# Fitting a helical minibinder to a response regulator domain

The target, a response regulatory domain-containing protein from Alphaproteobacteria, poses a problem of mixed chemistry. Methionine and leucine side chains lie beside acidic residues on a helix, next to a loop carrying proline and phenylalanine. A binder has to cover nonpolar surface while leaving nearby charges with either water or a suitable partner.

Target sequence: MARILIVEDEMLVAMLIEDALTDLGHEIVGPAMRLETALEAASSQQFDFAILDINLAGKQSFPVADCLSQRGIPFMFASGYGAAGLSAPYLSAKVIQKPFSPRELGDALKNL

Starting binder, 63 residues: NPMTKEEQREYDLKSLKIMIDRVIELIKDVKEKGYSKEEIEKTRKRIARYLKEIFESIKKLLQ

Folding the sequences together gives this model.
């Protein structure tokens, strides 16, 4: 069991992530739907992993990834365009492509 | 960064299929895993959330 931060502004995607994580016995932190809220959570809350939408309400979530990297907390991105939305230093970061099923998310999390 | 109209439709159809398949899987789990009364109630609430989104997705796609 892990505590997992969800950074996602799309309600359907957040629901699918919550459903998958609950099935796996994980606890959910969030969802954080705006960059400011996500930065606050990433800097101060206790969790073991994060799932970051690359585009969060029109802003990119890379500052959140920067904060997580500094804290040594692993994460992956979610993206409608796969890896195409990534930029340095995250060009090789793990990405799950939206839309995804709860099973696909579960599979992606097995390599934690 | 906005999707084209065609990309958005494909995304929405894939999302619809994912939700429908998940509902079916949740129904099968109740029988196959021998759920308690409490687990059945939780599963019904999960399914209800999906059914609402499925209905809204279908309405959007038929416009």
């Amino acid at each position: 069991m892990a505590r997992i931060l969800i950074v996602e502004d799309e309600m359907l995607v957040a629901m699918l992530i919550e459903d998958a994580l609950t099935d796996l016995g994980h606890e959910i932190v969030g969802p954080a739907m705006r960059l400011e809220t996500a930065l606050e959570a990433a800097s101060s809350q206790q969790f073991d992993f994060a799932i970051l939408d690359i585009n969060l309400a029109g802003k990119q979530s890379f500052p959140v990834a920067d904060c997580l990297s500094q804290r040594g907390i692993p994460f992956m991105f979610a993206s409608g365009y796969g890896a195409a939305g990534l930029s340095a230093p995250y060009l090789s970061a793990k990405v799950i492509q939206k839309p995804f099923s709860p099973r696909e998310l579960g599979d992606a999390l097995k390599n934690l | 960064n906005p999707m084209t109209k065609e990309e958005q439709r494909e995304y929405d159809l894939k999302s619809l299929k994912i939700m429908i398949d998940r509902v079916i899987e949740l129904i099968k789990d109740v029988k196959e895993k021998g759920y308690s009364k409490e687990e059945i109630e939780k599963t019904r609430k999960r399914i209800a959330r999906y059914l609402k989104e499925i209905f809204e997705s279908i309405k959007k796609l038929l416009q």

Every structure and outcome here is computed, and nothing has been measured. Replacements are always in the binder, and each mutant is built from and compared with the current lead, initially the starting design.

## The acidic patch and the neighboring loop

The first mutant combines I18V, R22M, R46Y and Y50K, and it scores far below the current lead. In the lead, binder R22 and R46 form salt bridges with target D19 and D23, and binder Y50 hydrogen-bonds to that same D19. Binder I18 rests against target L16, P99, F100 and S101. The mutant cannot be placed reliably, so its contacts are unknown. Removing both arginines plausibly deprives the aspartates of partners, but no replacement is tested alone.

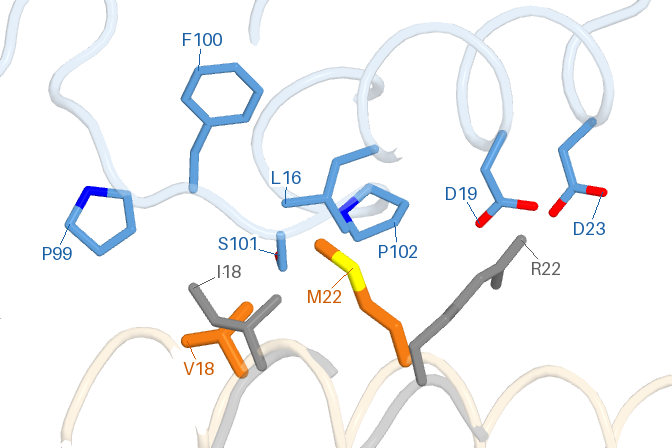
R22M and I18V laid onto the lead's pose near target L16, D19, D23 and P99 to P102, with old side chains gray, new ones orange and target residues blue. The close-ups each come from a single predicted structure, whose polar contacts are dashed; the text counts only contacts that most of the models share.

With E7F, Y11F, R22E and R46P, the modelled interface deteriorates sharply. Binder E7 only grazes target Y81 in the lead, while binder Y11 hydrogen-bonds to target E10, something phenylalanine's side chain cannot do. No dependable pose emerges. Likely liabilities include a glutamate facing the target's aspartates and a proline within the binder's second helix.

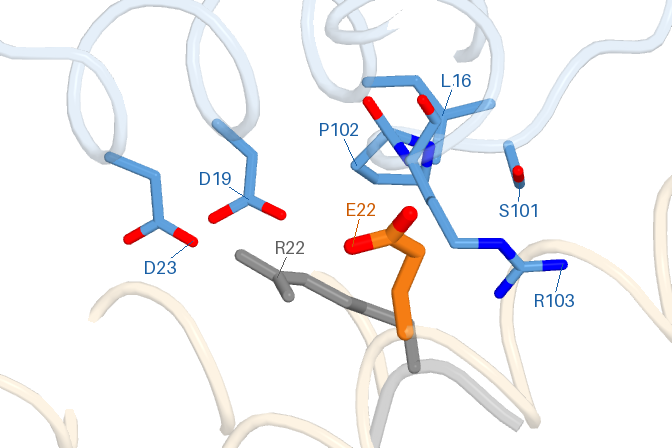
R22E superimposed on the lead's pose, near target D19, D23, P102 and R103.

## The methionine and leucine surface

E53F alone scores above the current lead. The binder's glutamate lies against target L12 and M15; phenylalanine keeps both contacts and also reaches target M11. The likely benefit is that a nonpolar ring covers this greasy surface without the cost of stripping water from a carboxylate. E53F is carried forward.

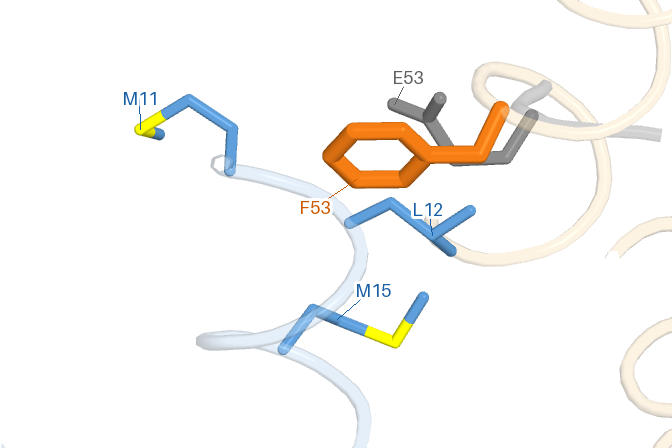
E53F beside target M11, L12 and M15.

The combination Y11W, R46A, Y50H and F53Y is strongly disfavored by the calculation. In the lead, binder Y50 covers target M15 and L16 while bonding to D19, and binder F53 covers the adjoining nonpolar surface. Histidine is shorter than tyrosine, alanine cannot make a salt bridge, and F53Y adds a polar hydroxyl. Any of these might matter, but there is no trustworthy pose to inspect.

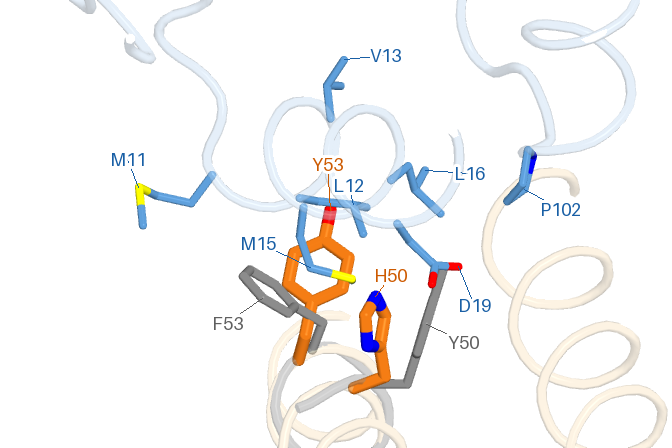
Y50H and F53Y overlaid on the lead's pose, with target M11, L12, M15, L16 and D19.

A mutant carrying K14V, S15L, I18V and Y50R scores far below the lead. Binder K14 and I18 originally touch target P99, and binder S15 just brushes it. The new arrangement is uncertain. Shorter side chains may uncover the target loop, while arginine at binder position 50, despite complementing target D19 in charge, may be a poor substitute for a ring.

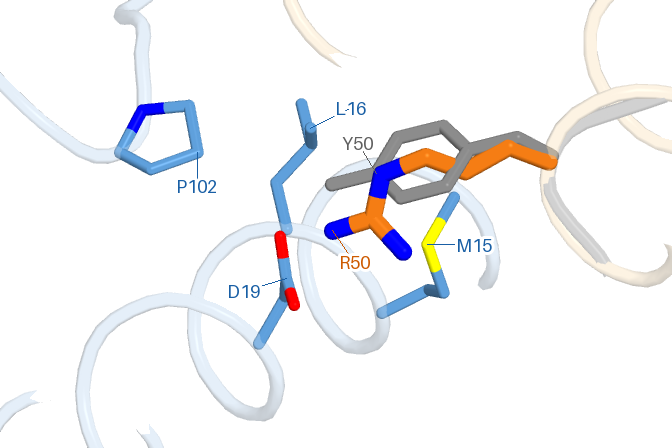
Y50R placed on the lead's pose among target M15, L16, D19 and P102.

## The proline contact and the second helix

K14R by itself leaves the modelled interface essentially unchanged. Lysine and arginine both lean on target P99, suggesting that either long, positive side chain serves here. The lead keeps K14.

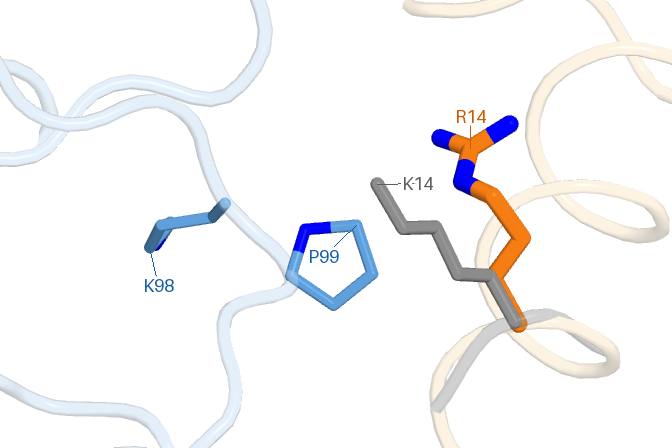
K14R next to target K98 and P99.

K45Q scores about level with the current lead and is not kept. Neither side chain makes a lasting contact with the target, which fits the indifference to losing this charge.

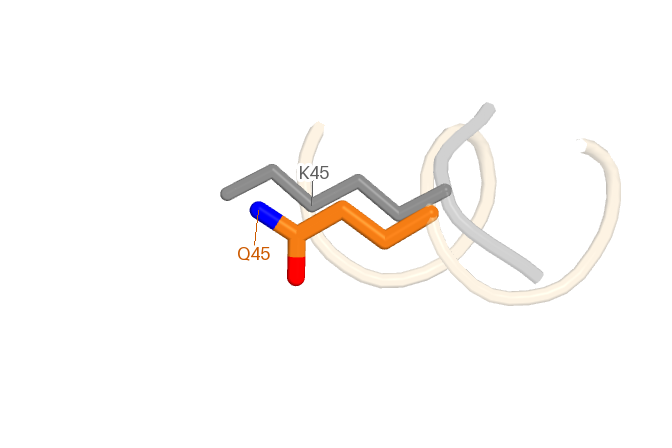
K45Q, with no target residue near enough to draw.

Together, E7V, R22K, E25S and Y50V are computed to be highly unfavorable. In the lead, binder E25 pairs with target R103, and binder R22 and Y50 both engage target D19. The mutant has no reliable placement. Lysine retains arginine's charge but has less scope for hydrogen bonding, and valine lacks tyrosine's ring and hydroxyl. Keeping a positive charge at position 22 is evidently insufficient in this combination.

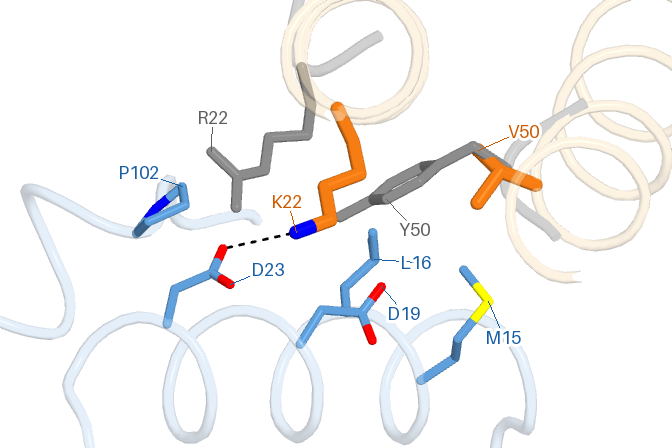
R22K and Y50V with target M15, L16, D19, D23 and P102.

When K14R, M19Q, R49I and K52G are combined, the modelled interface improves. Binder R14 still touches target P99, and binder Q19 keeps methionine's contact with target L12. Binder I49 stays against target M15 but gives up arginine's salt bridge to target E18. Position 52 has no steady contact before or after.

Elsewhere, binder R22 shifts its packing from target P102 to L16 and D19. The hydrogen bond from binder Y11 to target E10 and the salt bridge from binder R46 to target D23 disappear, and binder E25 approaches the similarly charged D23. Isoleucine may suit the methionine surface, but these mixed changes do not clearly explain the gain. All four replacements pass into the current lead.

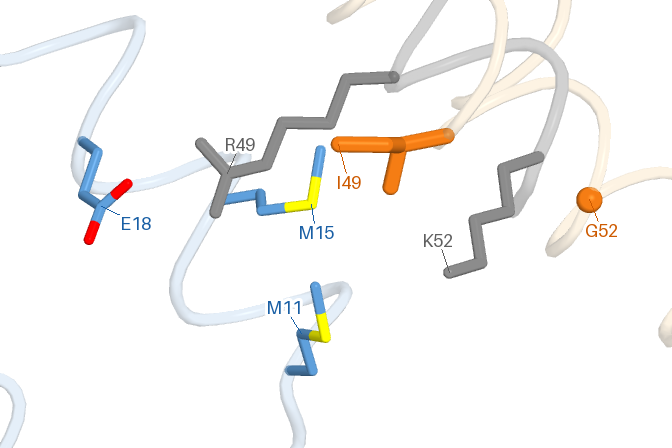
R49I and K52G near target M11, M15 and E18.

E41K makes no appreciable difference to the calculation and is left out. Neither residue holds a contact with the target, although binder E25 no longer sits close to target D23.

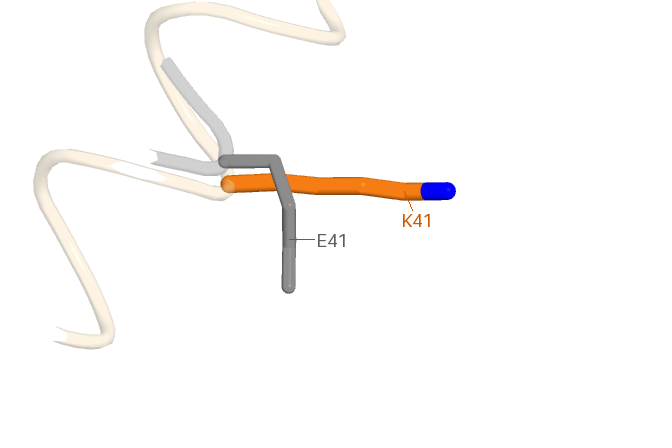
E41K, with no target residue within drawing range.

## The amino terminus and the first helix

The mutant with N1Q, R14K, L26R and I49R scores far below the current lead. Binder Q1 preserves a backbone hydrogen bond to target Y81, and binder K14 adds a bond to the backbone of target P99. Binder R26 gains a salt bridge to target D23, where leucine had no steady contact. Binder R49 touches target M15 without recovering the bridge to E18. Meanwhile, binder R22 leaves target L16, and binder R46 loses its hydrogen bond to the backbone of target M15. Those losses may contribute, but the contacts do not readily explain so large a drop.

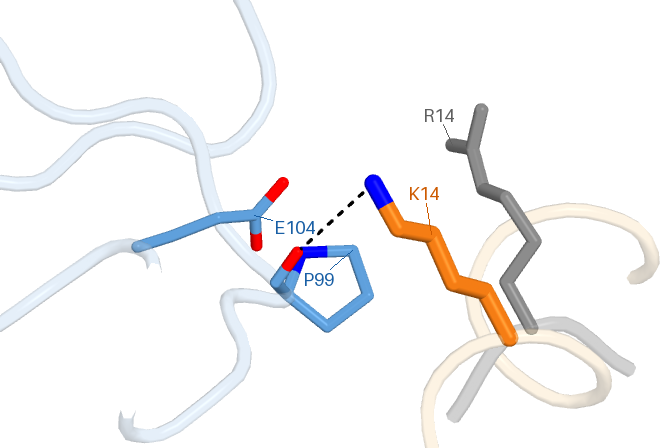
R14K with target P99 and E104.

L26K alone scores much the same as the lead, which retains leucine. The new lysine forms a salt bridge with target D19 while binder R22 loses its own, so one partner seems simply to displace another. Similarly, binder D29 takes over from E25 as the negative charge close to target D23.

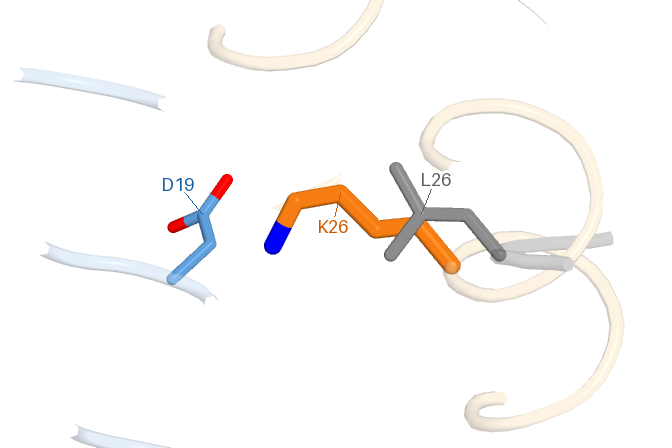
L26K beside target D19.

Introducing N1F, S15I, I18M and Q19L makes the modelled interface deteriorate greatly. Binder position 1 trades its backbone hydrogen bond to target Y81 for contact with A84. Binder I15 reaches target L12 as well as P99, binder M18 loses isoleucine's contact with target S101, and binder position 19 moves from target L12 to L16. Binder R46 again loses its bond to the target M15 backbone. The added nonpolar bulk may disturb the fit, though no single replacement can be blamed.

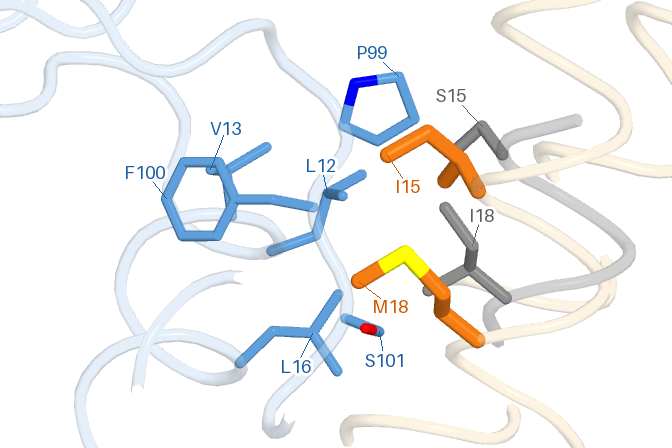
I18M and S15I among target L12, L16, P99, F100 and S101.

## The aromatic contacts and their neighbors

The calculation strongly disfavors the set N1T, M3L, Y11V and F53V. In the lead, the binder's amino terminus lies by target Y81, binder Y11 covers target K98 and P99, and binder F53 covers target M11 and L12. No convincing pose is found for the mutant. Exchanging both rings for small valines plausibly removes packing from both binder helices.

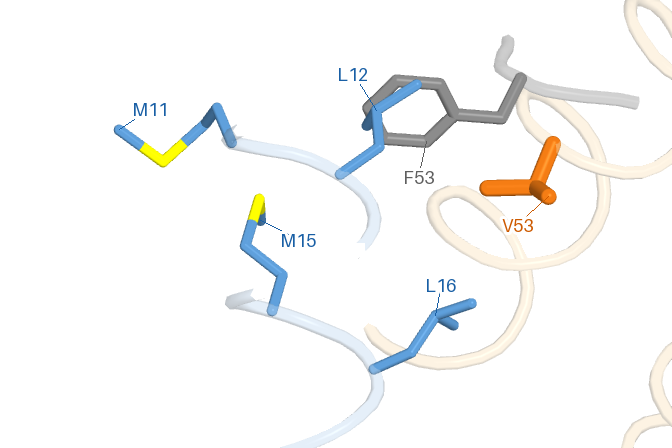
F53V with target M11, L12, M15 and L16.

Y11R, R14K, R22M and R46E together score far below the current lead. Before replacement, binder R22 pairs with target D19 and D23, and binder R46 with target E18 and D19. The mutant's contacts cannot be assigned, but neutralizing one arginine and reversing the other's charge would be expected to turn attraction into repulsion. The ring against target K98 and P99 is also gone.

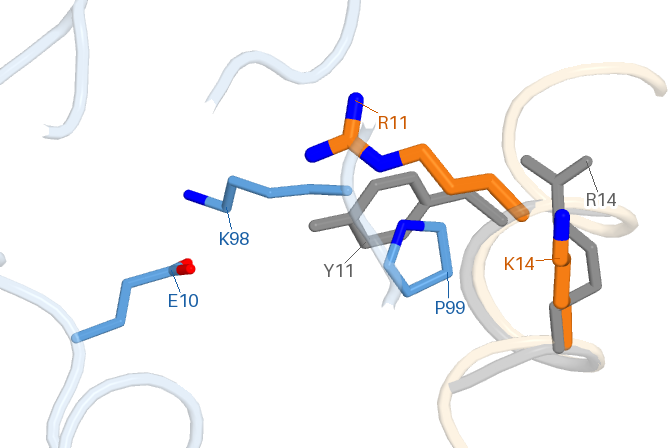
Y11R and R14K mapped onto the lead's pose near target E10, K98 and P99.

A mutant bearing I18L, Q19V, Y50F and F53V is computed to be very unfavorable. Binder L18 keeps the loop contacts but loses target L16, which binder V19 now touches. Binder F50 still covers target M15 and L16 but cannot hydrogen-bond to D19, and binder V53 retains target L12 without M11. Binder R46 also loses its bond to the target M15 backbone. Several modest chemical changes seem to add up to a large cost.

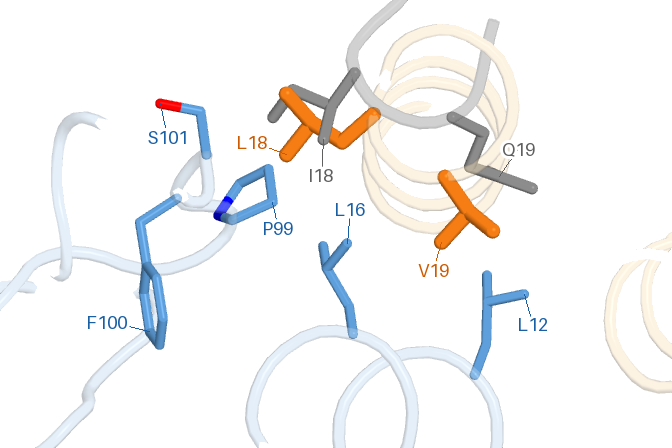
I18L and Q19V with target L12, L16, P99, F100 and S101.

## The interface as a whole

The best design carries K14R, M19Q, R49I, K52G and E53F. It scores far above the start, and its interface is predicted with confidence.

Final sequence: NPMTKEEQREYDLRSLKIQIDRVIELIKDVKEKGYSKEEIEKTRKRIAIYLGFIFESIKKLLQ

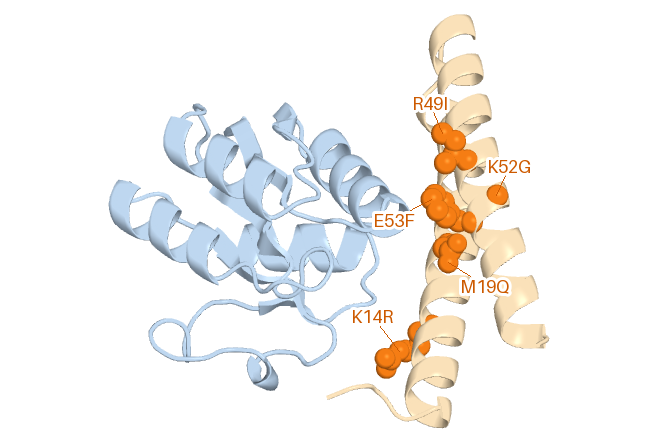
The whole final complex, with the target pale blue, the binder pale orange and side chains that differ from the start as orange spheres.

The predictions favor nonpolar cover for the target's methionines, leucines and proline, bordered by positive partners for its acids. The clearest evidence is for phenylalanine over glutamate at binder position 53, facing target M11 and L12. Binder I18 and Y11 cover the loop around target P99, while binder Y50 offers a ring to the nonpolar surface and a hydroxyl to target D19. Binder R22 and R46 between them engage target E18, D19 and D23. Every mutant that alters any of these five residues scores far lower, although always with other replacements present.

Binder position 14 accepts lysine or arginine, positions 26, 41 and 45 tolerate the single replacements tried, and Q19, I49 and G52 are supported only as part of a group. The predictions argue against placing acids opposite the acidic patch, shrinking the aromatic contacts, or assuming that an extra salt bridge or more nonpolar bulk will improve the fit.